# Reading a minibinder's interface with NapD

The target is the chaperone NapD from Escherichia coli.

Target sequence: MHTNWQVCSLVVQAKSERISDISTQLNAFPGCEVAVSDAPSGQLIVVVEAEDSETLIQTIESVRNVEGVLAVSLVYHQQEEQGEETP

Starting binder sequence: SKRARLTAELIDPEGNKIAVIFLARVRGGIILVIPHIARLKDGVAEYDPKISSKRLKSLKEVEEFLEEFRKVYGDFSKEEIERFIEKVRRLLQ

The two are predicted to dock like this:
């Protein structure tokens, strides 16, 4: 059984007054961590990792659905290649 | 398998925030390290597209890799680096 480890960085734009609450919610999502936030500009840099692309996409959708999030842009995506050797 | 993560915020000389993230996974004695570096400047997030993951074979190589980033992007905590290295060490066991 092989994983297809997914890692991406998101730029999240949000209402300035919501940054602290949004950070708390995003940090609670599995595989999701707010690395930097900037309340004056309403921006967060968020790192998401997942065991596969479906889970990654679902986490990104969850981020997009948080109240006060205005936009989510994927700015970096890398995955572990599949087809690893057998023992 | 488990992962190691280092996240840090730096400030460049102009006062812009920089997100510094390293993620690592160990498989078969190989340490895959994925760096994410992004700068928030004038309300725009910038990242360096030349930054790529590395497949490393020892903790020394991981430490050297992180040190290369410190020289370019600025000092993030040696304590954070030590915690990250310790987590990678545990994953190698």
């Amino acid at each position: 059984m092989h994983t297809n480890w997914q890692v991406c960085s998101l730029v999240v734009q949000a209402k300035s007054e919501r940054i602290s609450d949004i950070s708390t919610q995003l940090n609670a999502f599995p595989g999701c961590e707010v690395a930097v936030s900037d309340a004056p500009s309403g921006q967060l840099i968020v790192v998401v990792e997942a065991e596969d692309s479906e889970t990654l996409i679902q986490t990104i959708e969850s981020v997009r659905n948080v109240e006060g999030v205005l936009a989510v842009s994927l700015v970096y995506h890398q995955q572990e290649e599949q087809g690893e050797e057998t023992p | 398998s488990k992962r190691a993560r280092l996240t840090a915020e730096l400030i460049d000389p102009e006062g812009n925030k920089i997100a510094v993230i390293f993620l690592a996974r160990v498989r078969g004695g190989i340490i895959l390290v994925i760096p994410h570096i992004a700068r928030l400047k004038d309300g725009v997030a910038e990242y360096d597209p030349k930054i790529s993951s590395k497949r490393l074979k020892s903790l020394k190589e991981v430490e050297e890799f992180l040190e290369e980033f410190r020289k370019v992007y600025g000092d993030f905590s040696k304590e954070e680096i030590e915690r990250f290295i310790e987590k990678v060490r545990r994953l190698l066991q």

Every structure here is predicted, and every verdict on binding is computed from those models rather than measured.

## The third strand and its neighbours

If T7N and I34T were made together, binding to NapD would be expected to suffer. Ile34, on the binder's third strand, lies against the target's Trp5, Val7 and Gln78, whereas threonine reaches only Gln78. On the first strand, Asn7 keeps the hydrogen bond that Thr7 makes to NapD's Glu33, but its packing moves to Ala35. I suspect the lost hydrophobic cover, although the two swaps cannot be separated. The starting design remains the parent sequence, on which the next mutant is built.

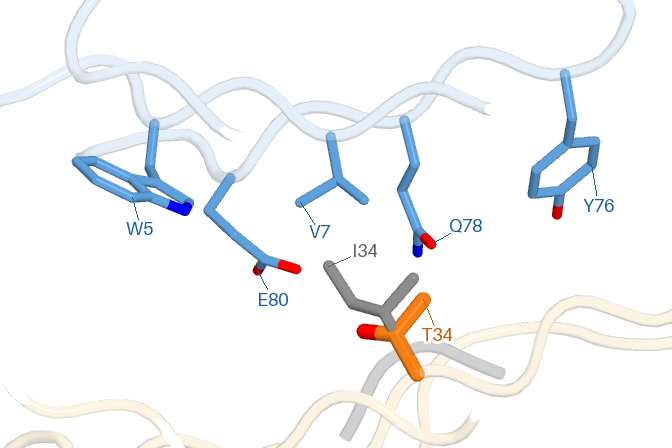
The I34T swap, old side chain in gray and new in orange, with NapD's Trp5, Val7, Tyr76, Gln78 and Glu80 in blue. These views use one predicted model apiece and draw its polar contacts as dashes; the text follows the consensus of the predictions, so the two can differ.

I18T with I34W is predicted to be detrimental to binding relative to the parent sequence. Tryptophan keeps the isoleucine's partners and adds NapD's Glu80, while binder position 18 only grazes the target's Val36 either way. The binder's Arg25 loses its packing against NapD's Trp5, so the large ring may be crowding its neighbours. Neither swap is kept.

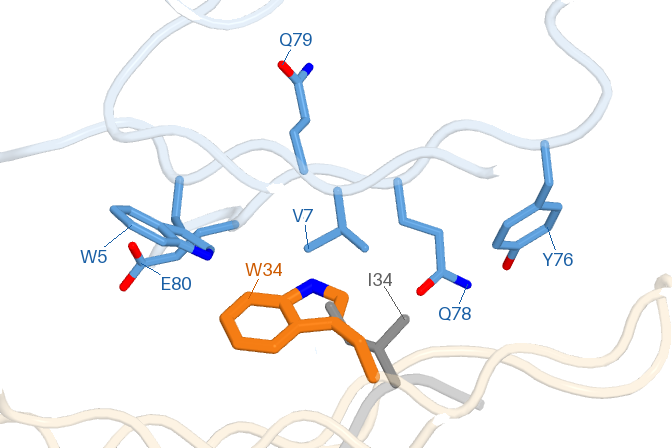
I34W among the target's Trp5, Val7, Tyr76, Gln78 and Glu80.

Taken alone, the L32H mutant is expected to bind about as tightly as the parent sequence. Leucine rests on NapD's Trp5, and the more polar histidine turns to Glu80 instead. It looks like an even trade, and the binder keeps Leu32.

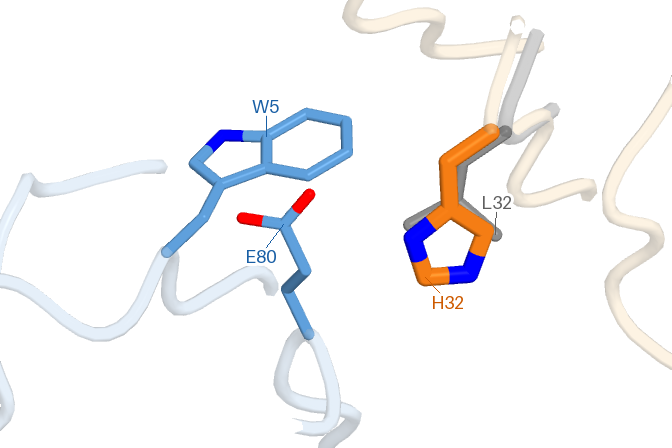
L32H beside the target's Trp5 and Glu80.

With H36Q, predicted binding improves over the parent sequence. The binder's His36, further along the third strand, touches NapD's Val7, Cys8, Ser9 and Tyr76 and hydrogen-bonds to Ser9. Glutamine retains just that bond and the Tyr76 contact. An amide is a reasonable partner for a serine hydroxyl, but the contacts do not explain the gain. H36Q enters the parent sequence.

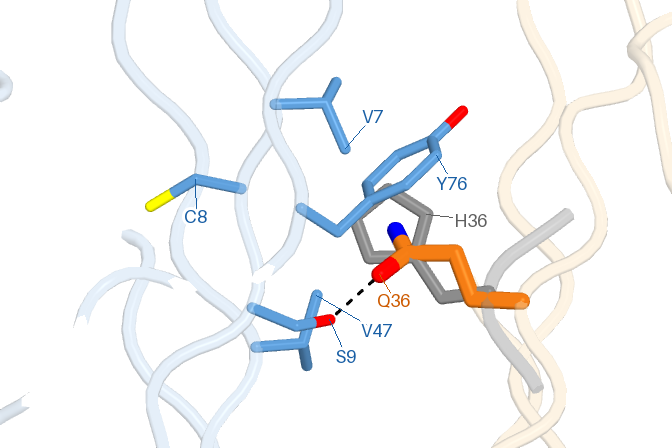
H36Q with NapD's Val7, Cys8, Ser9, Val47 and Tyr76.

If I18V and Q36H were made together, predicted binding would be badly compromised. In the parent sequence, Ile18 only brushes NapD's Val36, while Gln36 engages its Ser9 and Tyr76. The mutant cannot be placed reliably on the target, so there are no new contacts to interpret and no way to divide the blame. Both swaps are dropped.

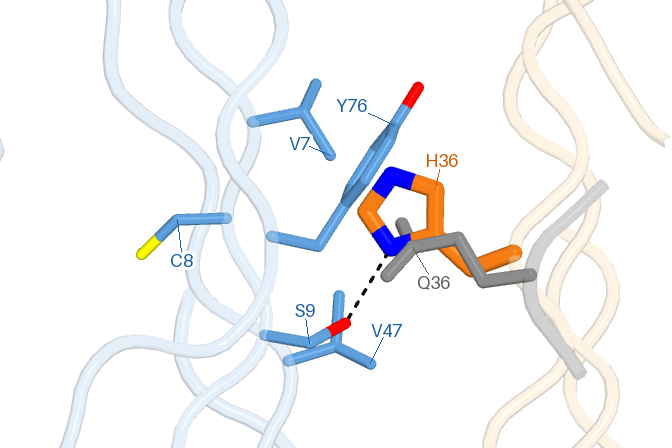
Q36H with NapD's Val7, Cys8, Ser9, Val47 and Tyr76.

A38V is predicted to be slightly beneficial for binding. The binder's Ala38 makes no consistent contact from the third strand, but valine reaches NapD's Ile45 and Val75. Its extra methyl groups presumably fill a gap between these aliphatic side chains, and β-branching suits a strand. The swap is carried forward.

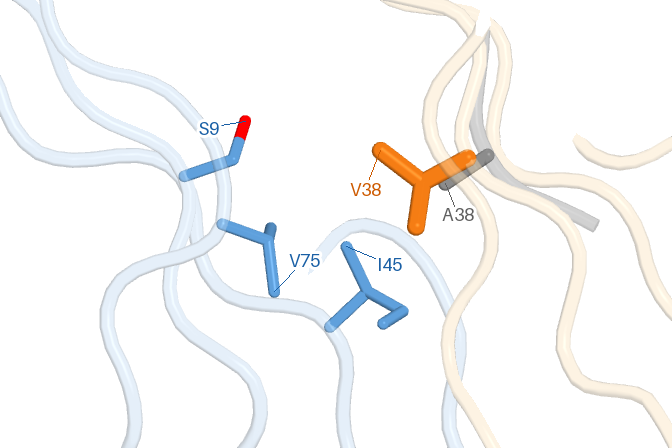
A38V near the target's Ser9, Ile45 and Val75.

## Around NapD's Trp5 and Val7

On its own, the L23R mutant is predicted to bind less tightly than the parent sequence. Leu23, on the binder's second strand, covers NapD's Trp5 and Val7, whereas arginine lies along Val7 and Tyr76. The whole binder shifts, and its Arg3 loses salt bridges to the target's Glu49 and Glu51. A long, charged side chain seems hard to accommodate here, and leucine stays.

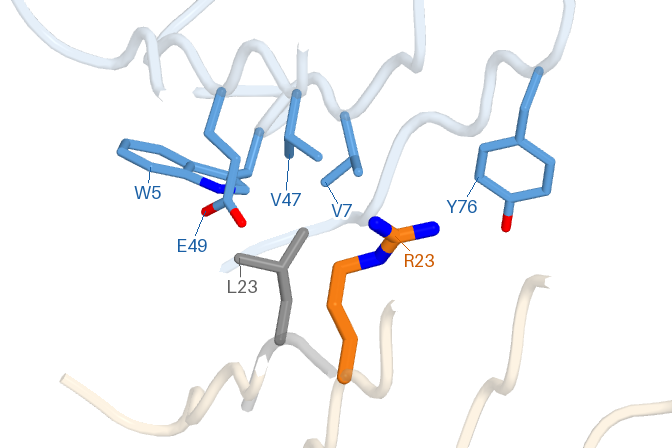
L23R with the target's Trp5, Val7, Val47, Glu49 and Tyr76.

With R3F and K17H, modelled binding holds steady. Phenylalanine, on the first strand, touches NapD's Trp5 and Glu49 but gives up the arginine's salt bridges. Histidine, on the second, stays against the target's Val36 while losing the lysine's bridge to Asp38 and hydrogen bond to the Ser37 backbone. Such polar links may be worth little where water competes for them, or the aromatic ring may compensate. The parent sequence is unchanged.

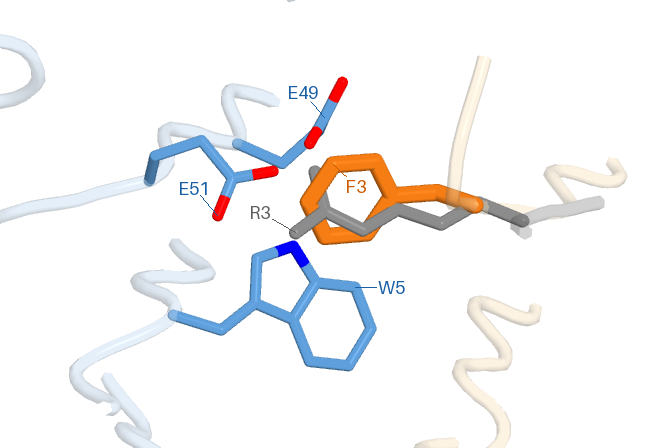
R3F beside NapD's Trp5, Glu49 and Glu51.

If L23N and Q36H were made together, binding would be expected to improve greatly. Asparagine keeps the leucine's contact with NapD's Val7 and, in this model, lets go of Trp5. Histidine preserves the glutamine's interactions, adds packing on the target's Val7, Cys8 and Ser9, and forms a further hydrogen bond to Gln78. The backbone of the binder's Ile37 also bonds to NapD's Tyr76. Since glutamine was preferred earlier, I infer that histidine's value depends on its surroundings, with Asn23 or Val38 perhaps letting the binder seat differently. Neither swap earns the credit alone, and both are kept.

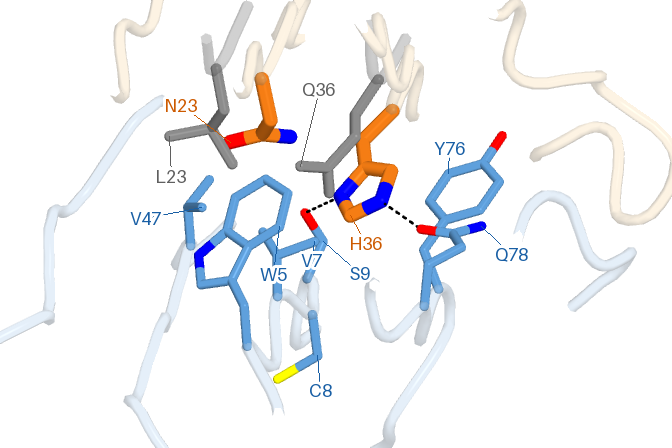
Q36H and L23N with NapD's Trp5, Val7, Cys8, Ser9, Tyr76 and Gln78.

## The outer strands, loops and rim

Y47A with S77V is predicted to be slightly beneficial relative to the parent sequence. Tyr47, on the binder's fourth strand, touches NapD's Val75 and Tyr76. Alanine keeps only Tyr76, while the binder's Val38 regains the target's Val75. Binder position 77, in the second helix, has no lasting contact as serine or valine. Removing the ring may let the sheet settle, though the helix swap could contribute indirectly. Both join the parent sequence.

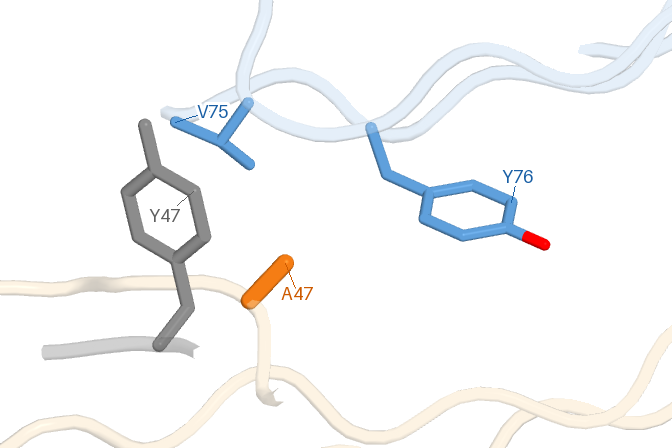
Y47A beside the target's Val75 and Tyr76.

The mutant carrying T7A and I18A is expected to bind about as tightly as the parent sequence. The binder's Ala7 still sits against NapD's Glu33 and Ala35 but lacks the threonine's hydrogen bond, while position 18 remains marginal. A new main-chain bond between the binder's Glu9 and the target's Ala35 may offset the loss. Neither swap is adopted.

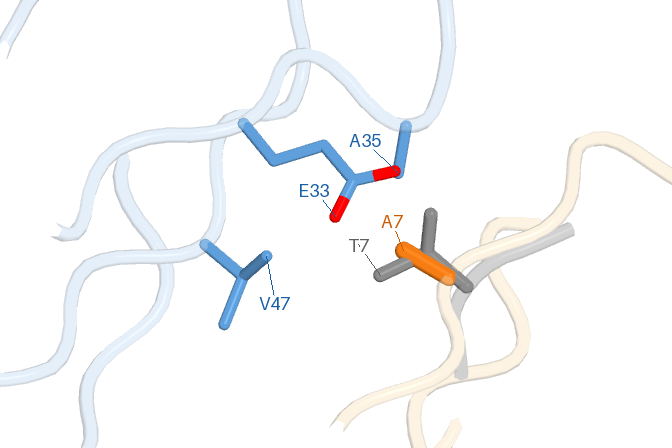
T7A with NapD's Glu33, Ala35 and Val47.

With S53P, computed binding stays level. The binder's Ser53, in a loop, both touches and hydrogen-bonds to NapD's Gln78. Proline keeps only the packing, which suggests that the bond is dispensable. Serine remains in the parent sequence.

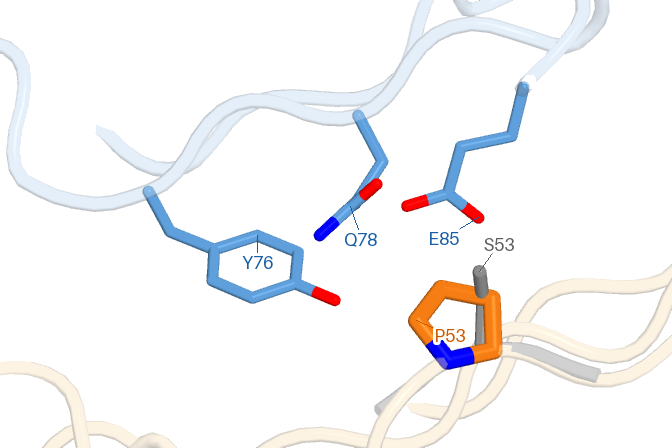
S53P near the target's Tyr76, Gln78 and Glu85.

If A24F and L32Q were made, predicted binding would be about the same. The binder's Ala24 scarcely reaches NapD's Trp5, and phenylalanine finds no stable partner. Glutamine only skims the target's Trp5 and Glu80, where leucine rests on both. Again, binder position 32 appears tolerant, and the pair is left behind.

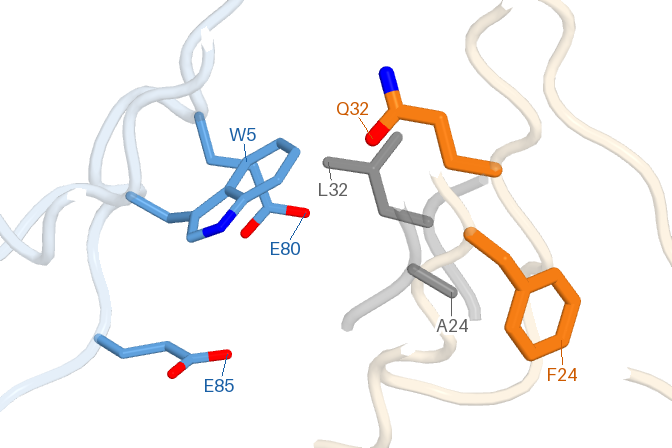
L32Q and A24F with NapD's Trp5, Glu80 and Glu85.

A45L is expected to be detrimental to binding. On the binder's fourth strand, Ala45 meets NapD's Val11, and leucine extends to Gln43 and Ile45 as well. However, the backbone of the binder's Gly43 loses its hydrogen bond to the target's Gln43. My reading is that the extra bulk props this edge open, costing more than the added packing returns. Alanine stays.

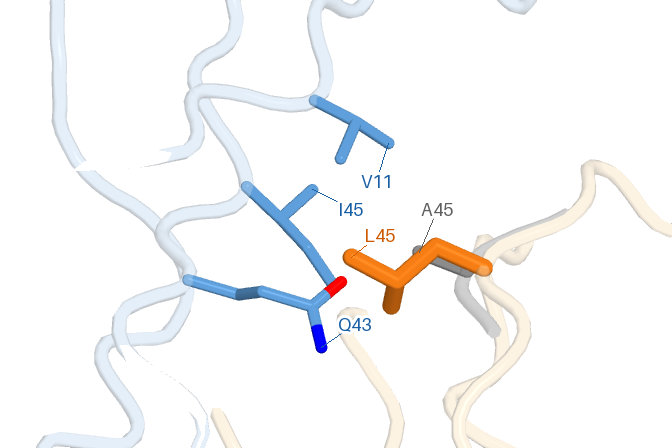
A45L with the target's Val11, Gln43 and Ile45.

By itself, the I11T mutant roughly matches the parent sequence in predicted affinity. Neither side chain makes a persistent contact with NapD from this first-strand position, which fits the lack of effect. The swap is not kept.

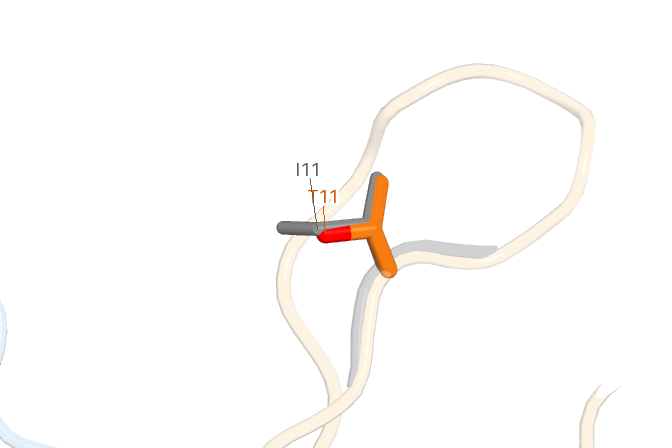
I11T on the binder, with no target residue near enough to draw.

With T7V and K17L, predicted binding holds steady. Valine trades the threonine's hydrogen bond to NapD's Glu33 for added packing on Val47. Leucine still touches the target's Asp38 but loses the lysine's salt bridge, Ser37 bond and Val36 contact. These polar interactions again seem replaceable, and the parent sequence stands.

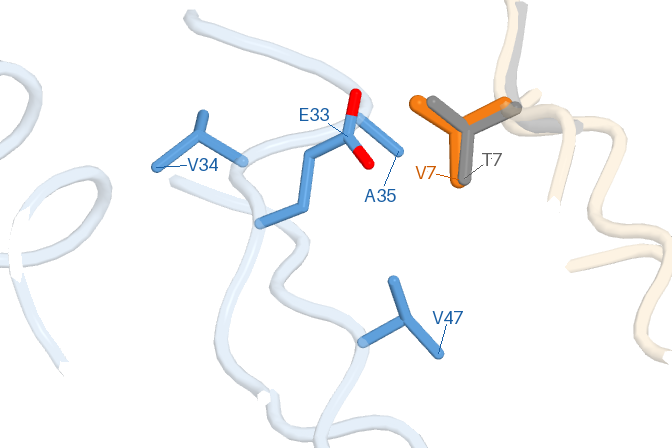
T7V beside NapD's Glu33, Val34, Ala35 and Val47.

If T7A and R55K were made, modelled binding would be essentially unaffected. As before, the side-chain bond to NapD's Glu33 disappears and the binder's Glu9 gains a main-chain bond to the target's Ala35. On the binder's fifth strand, Arg55 hardly meets NapD's Glu80, whereas lysine forms a salt bridge with Glu81. The exchanges bring no evident net gain, and neither swap is retained.

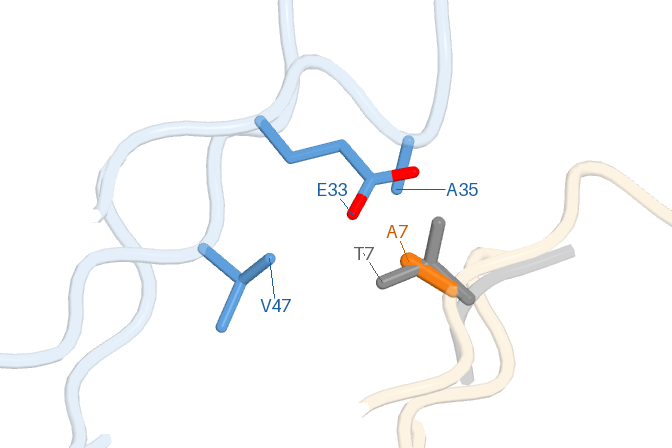
T7A with the target's Glu33, Ala35 and Val47.

## The whole interface

The best design carries L23N, A38V, Y47A and S77V, with the binder's original His36 restored. Its interface is modelled with confidence, and it is predicted to bind far better than the start.

Final binder sequence: SKRARLTAELIDPEGNKIAVIFNARVRGGIILVIPHIVRLKDGVAEADPKISSKRLKSLKEVEEFLEEFRKVYGDFVKEEIERFIEKVRRLLQ

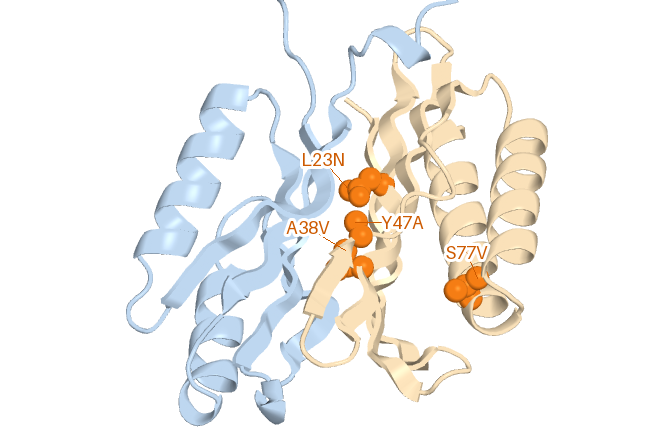
The final complex, with NapD in pale blue, the binder in pale orange and side chains that differ from the start as orange spheres.

The predictions favor a binder sheet with modestly sized side chains at its centre: Ile34 over NapD's Trp5 and Val7, Val38 against its Ile45 and Val75, and Asn23 combined with His36, which hydrogen-bonds to the target's Ser9. The binder's Ala19 and Ile21 cover further hydrophobic surface, though neither is varied here. On the fourth strand the models prefer small residues, namely Ala45 and, less certainly, Ala47.

Around the rim, the binder's Arg3, Arg5, Lys17, Arg25 and Arg27 complement NapD's acidic side chains, yet mutants replacing Arg3 or Lys17 hold their predicted affinity, as do those changing Leu32 or Ser53. The models argue against arginine at binder position 23, leucine at 45 and probably threonine or tryptophan at 34, each of the last two seen only with a second swap. They favor filling a small gap, provided the new side chain leaves the pose and the backbone hydrogen bonds to NapD intact.